The target was spermidine synthase from Actinomycetes, an enzyme of polyamine synthesis. The site was a patchwork of loops, strands and a little helix, with acidic and aromatic side chains in one region and a phenylalanine among arginines in another.

Target sequence: MPAGEVAGQWARIECVPDERGVLLLLDGVESSYLDALDAAHLEFEYMQQFAAVVDAVFPAGAGLRALHLGGGGCALARAWDATRPSSSQLVIEYDGVLAQQVRHWFALPRAPRLRIRHAEARAALAGNAGQWDVIVRDVFVGRQVPPHLRTSQFYALVRARLAAGGVFLANLADGPPLSEARREVATAFSQLPDLALISFPAVFSQRRFSNLVLASAPGVDWATTDLARRLTRLPLPATFLSGTKLAEFAAGHAPFMDPPSPTGQPAA

Starting nanobody: EVQLVESGGGLVQPGRSLTLSCAASGFTFSSAIMGWYRQAPGKQRELVAAILDERTLYADSVKGRFTISRDNAKNSIYLQMNSLRPEDTALYYCAAESIPLGREYWGQGTQVTVSS

In silico complex, binder last:
């Protein structure tokens, strides 16, 4: 099992083995887990929820062209390579040291199946002309999504880069009174259709802090999919808001917007 | 190894105050959700208070009487319990939850008994 520590560009990077896999820590924060015995295993609750959404939208085993904005240790990309072997995974990592080091520590699929690029997430999204079946945003600085990765203009880029039938997924973190989550949902509504917000019942009743997963899949009526069944069967059962309930959740909140550029043009 | 050690419990009269402390080790304290739970005889464990960064959350039964705080330099959380009532009698647990793992860690508990 790999073990060690390196100084990243933006964080101290640690690799800590246990009996079954490896925990990746960034500045002491648990950021990814890679199961050495089962490449398809996802330890993190929100990653299990990401997989449940994809499995509710796409046929079992169907190959996917996936763009991962963040997700450091490549655990989700590795899992999807294993469960969907005709897939293509591109991981965008802001820390260039981490982007290099994950291949030294982890047995990741090689290019072209899983590619890792050192780049800023929004710039990479804007610069990749391809049409993606899945786009995942899993980027935090501390406990906060970087402001430029949660604006209406960011979501417009997401819309432009999704293939027909494509799915967008985002990891959020919030707690009572859920002001950040409510406002980000309002922002997503400005650009993306058919939203679902996934978390635990206690989070929605404002009794718990946690991650939340935001999903969009054009043409999908989440209530008619098997998403609810998939979420209730997870190790920690989850639920979701969609339709009218999600609109009410976000009601009265103004979208996040890019700041005005120095020339008065919107940031791209 | 994660360790959570509670202290400060005891027997107190109704209307009095008590401060609980919890010292934490073995994880990144400043990034964890920290909380106090309690379990009275014959009841299920319930959340009393939780803290993440500067944001706090209280059970309705304790709002206005209890205050949770954290000191990242000492890797500690505290529960200031004012205007104690007999129904506050319980075993009080310190807890930590790691985001995004969702793993929960628990202390052994400290007994608070409110009785005349």
């Amino acid at each position: 099992m790999p073990a060690g520590e390196v100084a990243g560009q933006w964080a101290r990077i640690e690799c800590v083995p246990d009996e079954r896999g490896v925990l990746l820590l960034l500045d002491g924060v648990e950021s990814s887990y890679l199961d050495a015995l089962d490449a398809a295993h996802l330890e993190f609750e929100y990653m299990q929820q990401f997989a449940a959404v994809v499995d509710a939208v796409f046929p079992a085993g169907a190959g996917l062209r996936a763009l991962h904005l963040g997700g450091g240790g490549c655990a989700l990309a590795r899992a999807w390579d294993a469960t969907r072997p005709s897939s293509s995974q591109l991981v965008i990592e802001y820390d260039g040291v981490l982007a290099q080091q994950v291949r030294h520590w982890f047995a990741l699929p090689r290019a072209p199946r899983l590619r890792i690029r050192h780049a800023e997430a929004r710039a990479a999204l804007a610069g990749n002309a391809g049409q993606w079946d899945v786009i995942v945003r899993d980027v935090f600085v501390g406990r906060q999504v970087p402001p430029h990765l949660r604006t209406s203009q960011f979501y417009a880029l997401v819309r432009a880069r999704l293939a027909a039938g494509g799915v967008f997924l985002a990891n959020l973190a919030d707690g009572p009174p859920l002001s950040e989550a409510r406002r980000e949902v309002a922002t997503a509504f400005s650009q993306l259709p058919d939203l679902a917000l996934i978390s635990f019942p206690a989070v929605f009743s404002q009794r718990r802090f946690s991650n939340l997963v935001l999903a969009s899949a054009p043409g999908v009526d989440w209530a008619t999919t098997d998403l609810a069944r998939r979420l209730t069967r997870l190790p920690l059962p989850a639920t979701f808001l969609s339709g009218t309930k999600l609109a009410e959740f976000a009601a009265g909140h103004a979208p996040f917007m890019d700041p005005p550029s120095p020339t008065g043009q919107p940031a791209a | 190894e994660v360790q959570l050690v509670e202290s400060g419990g005891g027997l107190v009269q109704p209307g009095r105050s008590l401060t609980l402390s919890c010292a934490a080790s073995g994880f990144t304290f400043s990034s964890a959700i920290m909380g106090w739970y309690r379990q009275a005889p014959g009841k299920q464990r319930e959340l009393v208070a939780a803290i993440l960064d500067e944001r706090t959350l209280y059970a309705d039964s304790v709002k206005g009487r209890f205050t949770i705080s954290r000191d990242n330099a000492k890797n500690s959380i505290y529960l200031q319990m004012n205007s104690l009532r007999p129904e506050d009698t319980a075993l009080y647990y310190c807890a930590a939850e790691s985001i995004p793992l969702g793993r929960e860690y628990w202390g052994q508990g400290t007994q608070v008994t409110v009785s005349s």

All structures and binding outcomes here were computed, not measured.

In the starting model, binder Ile33, Ala50, Leu52 and Leu57 gathered around target Phe209. Binder Asp53, Arg55, Glu97 and Arg103 formed salt bridges with target Arg143, Asp174, Arg208 and Glu43, respectively. Each variant changed the binder and was compared with the baseline, the best design up to then.

With histidine in place of both Ala32 and Arg55, and glutamate in place of Leu57, the complex showed impaired predicted binding. It could not be modelled reliably, but probably missed Arg55's salt bridge to target Asp174 and Leu57's hydrophobic contact with target Pro176 and Phe209.

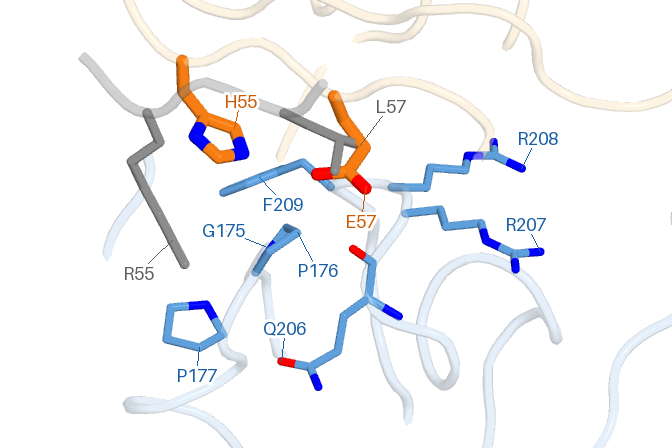
Glutamate in place of Leu57 and histidine in place of Arg55 near target Pro176 and Phe209, with old side chains gray, new ones orange and target residues blue. In every panel, a dashed line is a polar contact in that particular model; the text goes by what most predictions agree on, which may be fewer bonds.

Histidine in place of Ile99 and tyrosine in place of Pro100 made predicted binding weaker. In CDR3, the isoleucine had grazed the target while the proline rested on target Phe44 and Tyr46. The larger rings may have been hard to accommodate, but their placement was uncertain.

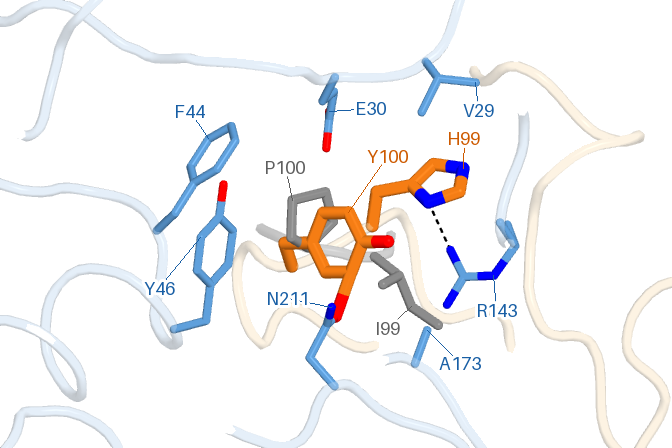
Tyrosine in place of Pro100 and histidine in place of Ile99, near target Phe44, Tyr46 and Asn211.

Next came serine in place of Thr28 and leucine in place of Ile33; computed affinity worsened. The original CDR1 residues had touched target Gly28 and Phe209, respectively. No dependable structure emerged to explain the cost of such conservative changes.

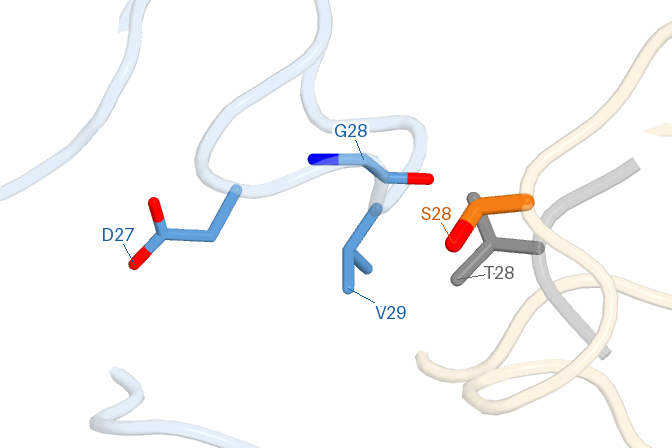
Serine in place of Thr28, near target Gly28.

Here isoleucine in place of Leu57 and tyrosine in place of Arg103 lowered predicted binding. The binder's position was again unclear, although tyrosine could not have kept arginine's salt bridge to target Glu43. The starting design remained the baseline.

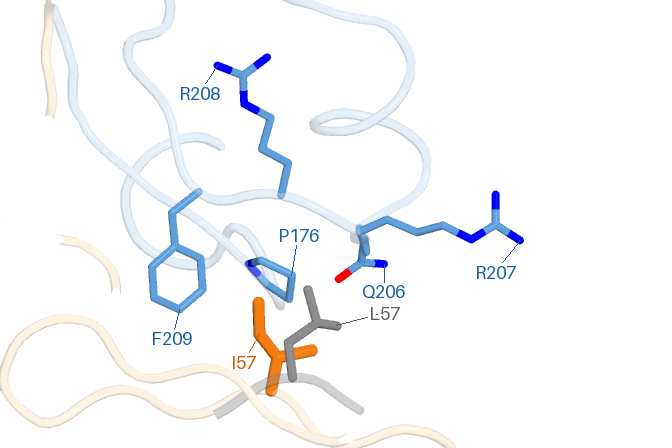
Isoleucine in place of Leu57, near target Pro176 and Phe209.

With valine in place of Thr28 and asparagine in place of Pro100, the complex showed greatly improved predicted binding. Binder Val28 gave up a hydrogen bond to target Gly28 and leaned on target Leu25. Binder Asn100 kept proline's aromatic neighbours and added hydrogen bonds to target Glu30, Asn211 and, backbone to backbone, Glu45. Proline lacks an amide hydrogen, so replacing it plausibly helped the loop pair with the target, though neither change was tested alone. Both were carried forward.

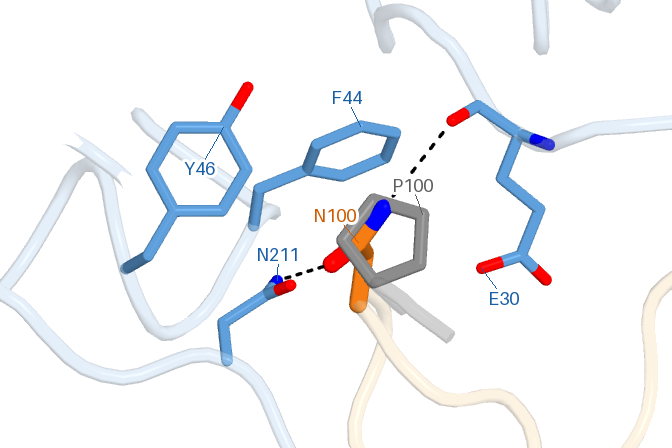
Asparagine in place of Pro100, near target Glu30, Phe44 and Asn211.

Tyrosine in place of Val28, glutamate in place of Asp53 and methionine in place of Asn100 made predicted binding much weaker. Methionine lost the hydrogen bonds to target Glu30 and Asn211, but glutamate still paired with target Arg143 and tyrosine reached target Glu14. The contacts did not fully explain so large a fall; added bulk may have mattered.

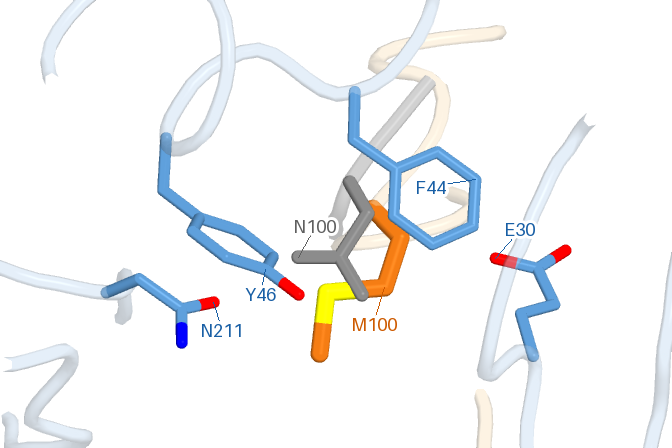
Methionine in place of Asn100, near target Glu30, Phe44 and Tyr46.

The next variant had phenylalanine in place of Ile99 and arginine in place of Leu101, and computed affinity improved. The ring lay against target Ala173, Phe209, Ser210 and Asn211, apparently filling space that isoleucine had left open. Arginine traded contacts with target Leu23 and Tyr33 for salt bridges to target Asp18, Glu30 and Glu43, a natural match for that acidic patch. Both changes entered the baseline.

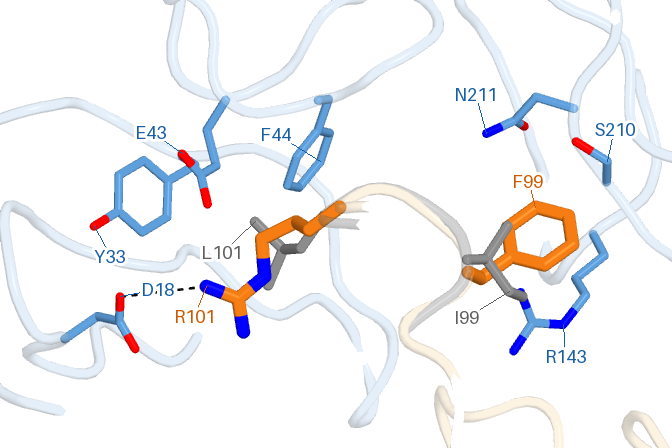
Arginine in place of Leu101 and phenylalanine in place of Ile99, near target Asp18, Glu43 and Ser210.

Here glutamate in place of Asp53, leucine in place of Arg55 and alanine in place of Gly102 lowered modelled binding. Leucine still touched target Phe209, but lost arginine's salt bridge to target Asp174 and hydrogen bonds to the adjoining backbone. That seemed the likeliest cost, since the other changed positions kept their interactions.

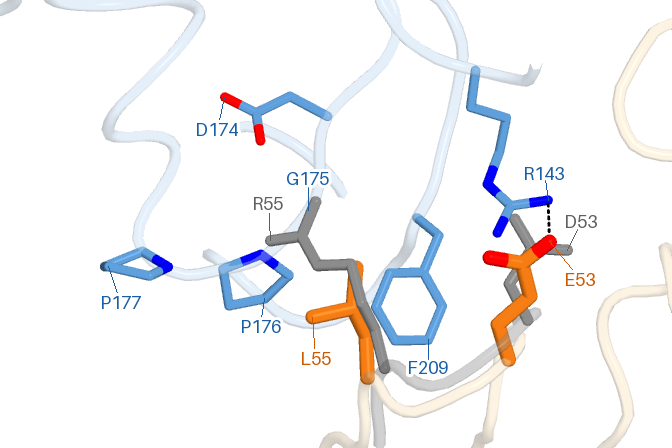
Leucine in place of Arg55 and glutamate in place of Asp53, near target Arg143, Asp174 and Phe209.

With glutamate in place of Asp53 and arginine in place of Leu57, the complex showed severely impaired predicted binding. Glutamate preserved the bridge to target Arg143. Arginine found the backbone of target Gln206 but left Phe209, and its charge may have been unwelcome beside target Arg207 and Arg208.

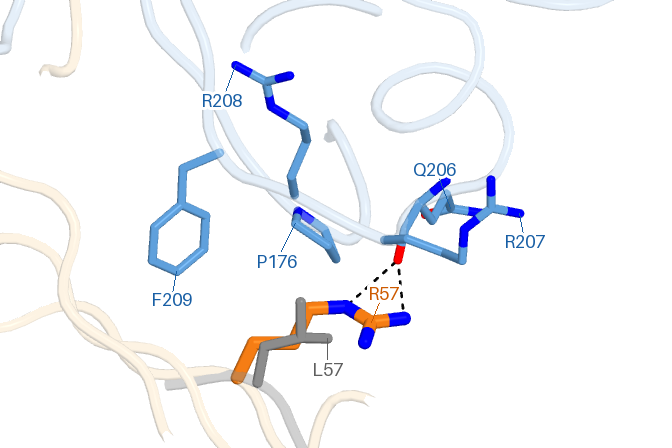
Arginine in place of Leu57, near target Gln206, Arg207 and Phe209.

Then came isoleucine in place of Leu57 and asparagine in place of Arg103; expected affinity worsened. Isoleucine stayed against target Pro176 and Phe209, whereas the short, neutral asparagine lost the bridge to target Glu43 and found no lasting partner. Binder Arg101 also let go of target Asp18, suggesting that poorer charge pairing contributed.

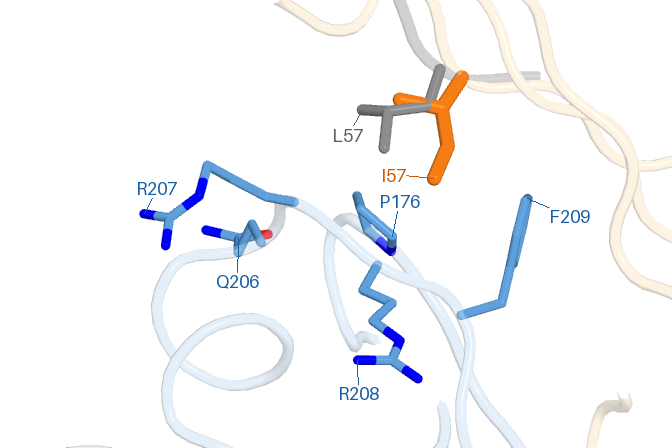
Isoleucine in place of Leu57, near target Pro176, Arg208 and Phe209.

Aspartate in place of Ser31, tyrosine in place of Phe99 and arginine in place of Asn100 made predicted binding weaker. Tyrosine kept most of the ring's packing. Aspartate bridged to target Arg143 but sat near target Glu30, while the new arginine lost the bond to target Asn211 and approached Arg143. Repulsion between like charges may have outweighed the gains.

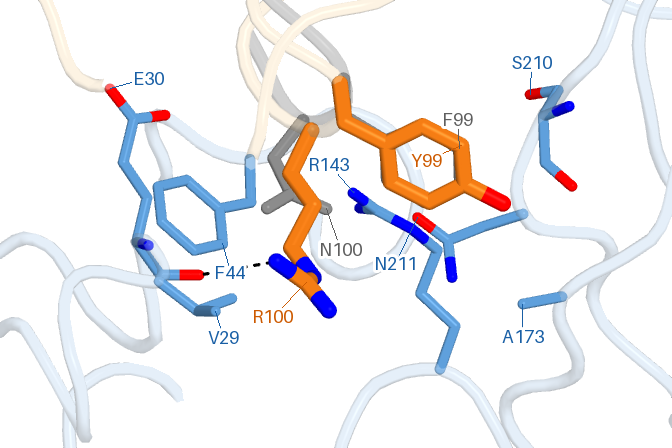
Arginine in place of Asn100 and tyrosine in place of Phe99, near target Glu30, Arg143 and Ser210.

Here valine in place of Ala50 and leucine in place of Asn100 lowered computed binding. Valine made fuller contact with target Phe209. Leucine lay against target Glu30, Phe44 and Tyr46 without asparagine's hydrogen bond to Asn211, and was perhaps too bulky there.

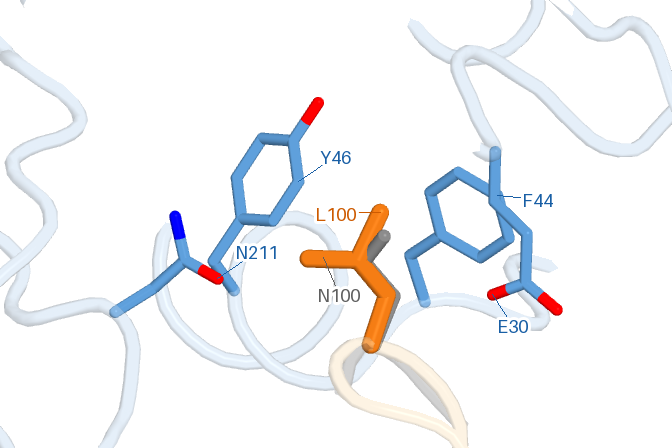
Leucine in place of Asn100, near target Phe44, Tyr46 and Asn211.

With tyrosine in place of Phe99 and glutamine in place of Arg101, the complex showed greatly impaired predicted binding. Tyrosine gained hydrogen bonds to the target backbone but lost target Phe209. Glutamine hydrogen-bonded to target Glu43, probably a poor substitute for a positive charge in the acidic patch.

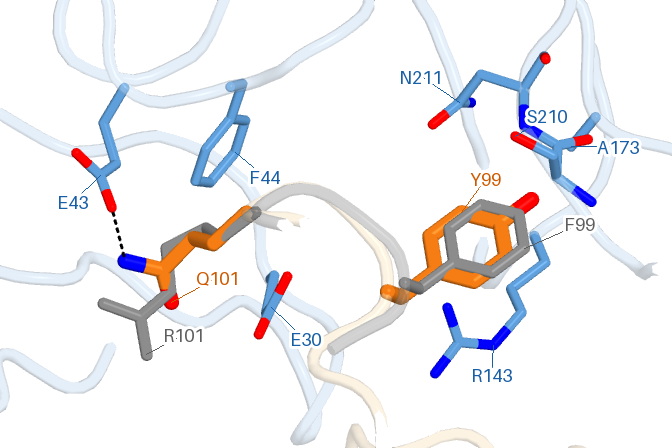
Tyrosine in place of Phe99 and glutamine in place of Arg101, near target Glu43, Ser210 and Asn211.

Threonine in place of Ser30 and tyrosine in place of Gly102 made essentially no difference to predicted binding. Both kept the existing hydrogen bonds, while threonine added one through its backbone to target Arg143 and tyrosine reached target Leu236. These extra contacts brought no evident benefit, and the baseline stood.

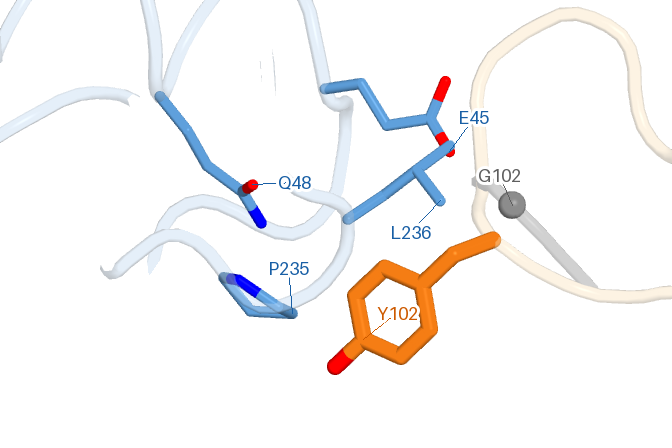
Tyrosine in place of Gly102, near target Glu45 and Leu236.

Another variant had glutamate in place of Ser98, valine in place of Asn100 and histidine in place of Gly102; computed affinity improved. Glutamate had no stable target partner. Valine nestled against target Glu30 and Phe44 and kept the backbone pairing with Glu45, so the bond to target Asn211 appeared dispensable. Histidine touched target Leu236, as tyrosine had. Elsewhere, binder Phe99 gained target Arg143, while binder Arg101 lost target Asp18 and Phe44. Compact valine may have seated the loop better, but no single change could be credited. All three were kept.

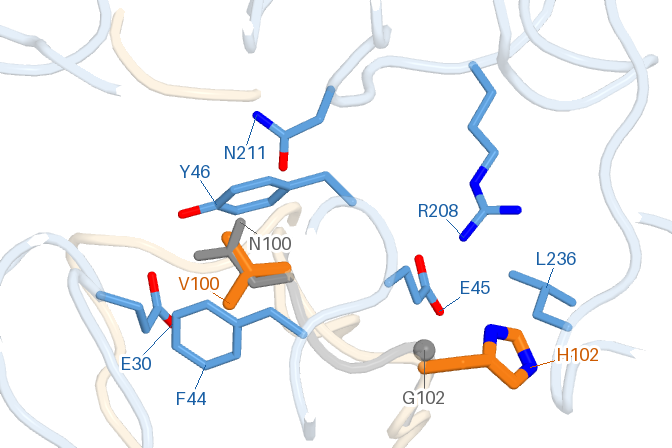
Valine in place of Asn100 and histidine in place of Gly102, near target Phe44, Glu45 and Leu236.

That variant was the best overall, carrying Val28, Glu98, Phe99, Val100, Arg101 and His102. Its interface was confidently modelled, and its predicted binding far exceeded that of the start.

Final sequence: EVQLVESGGGLVQPGRSLTLSCAASGFVFSSAIMGWYRQAPGKQRELVAAILDERTLYADSVKGRFTISRDNAKNSIYLQMNSLRPEDTALYYCAAEEFVRHREYWGQGTQVTVSS

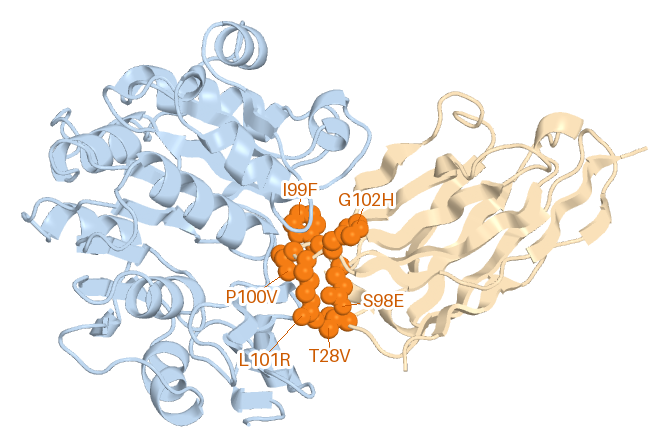
The final complex, with the target pale blue, the binder pale orange and side chains that differ from the start as orange spheres.

The predictions favoured a binder that surrounded target Phe209 with hydrophobic side chains, namely Ile33, Leu52, Leu57 and Phe99. Around these they favoured complementary charges: binder Asp53 and Glu97 for target Arg143 and Arg208, binder Arg55 for target Asp174, and binder Arg101 and Arg103 for target Glu43. Binder position 100 did best with a compact residue, asparagine or valine, whose backbone could pair with target Glu45. Valine at binder position 28 sat well against target Leu25, and position 102 tolerated a ring.

Because changes always came in groups, the things to avoid remained inferences. On the binder, the predictions disfavoured removing the interface arginines, replacing Leu57, lengthening Asp53 to glutamate, and putting a polar ring at 99 or a bulky side chain at 100.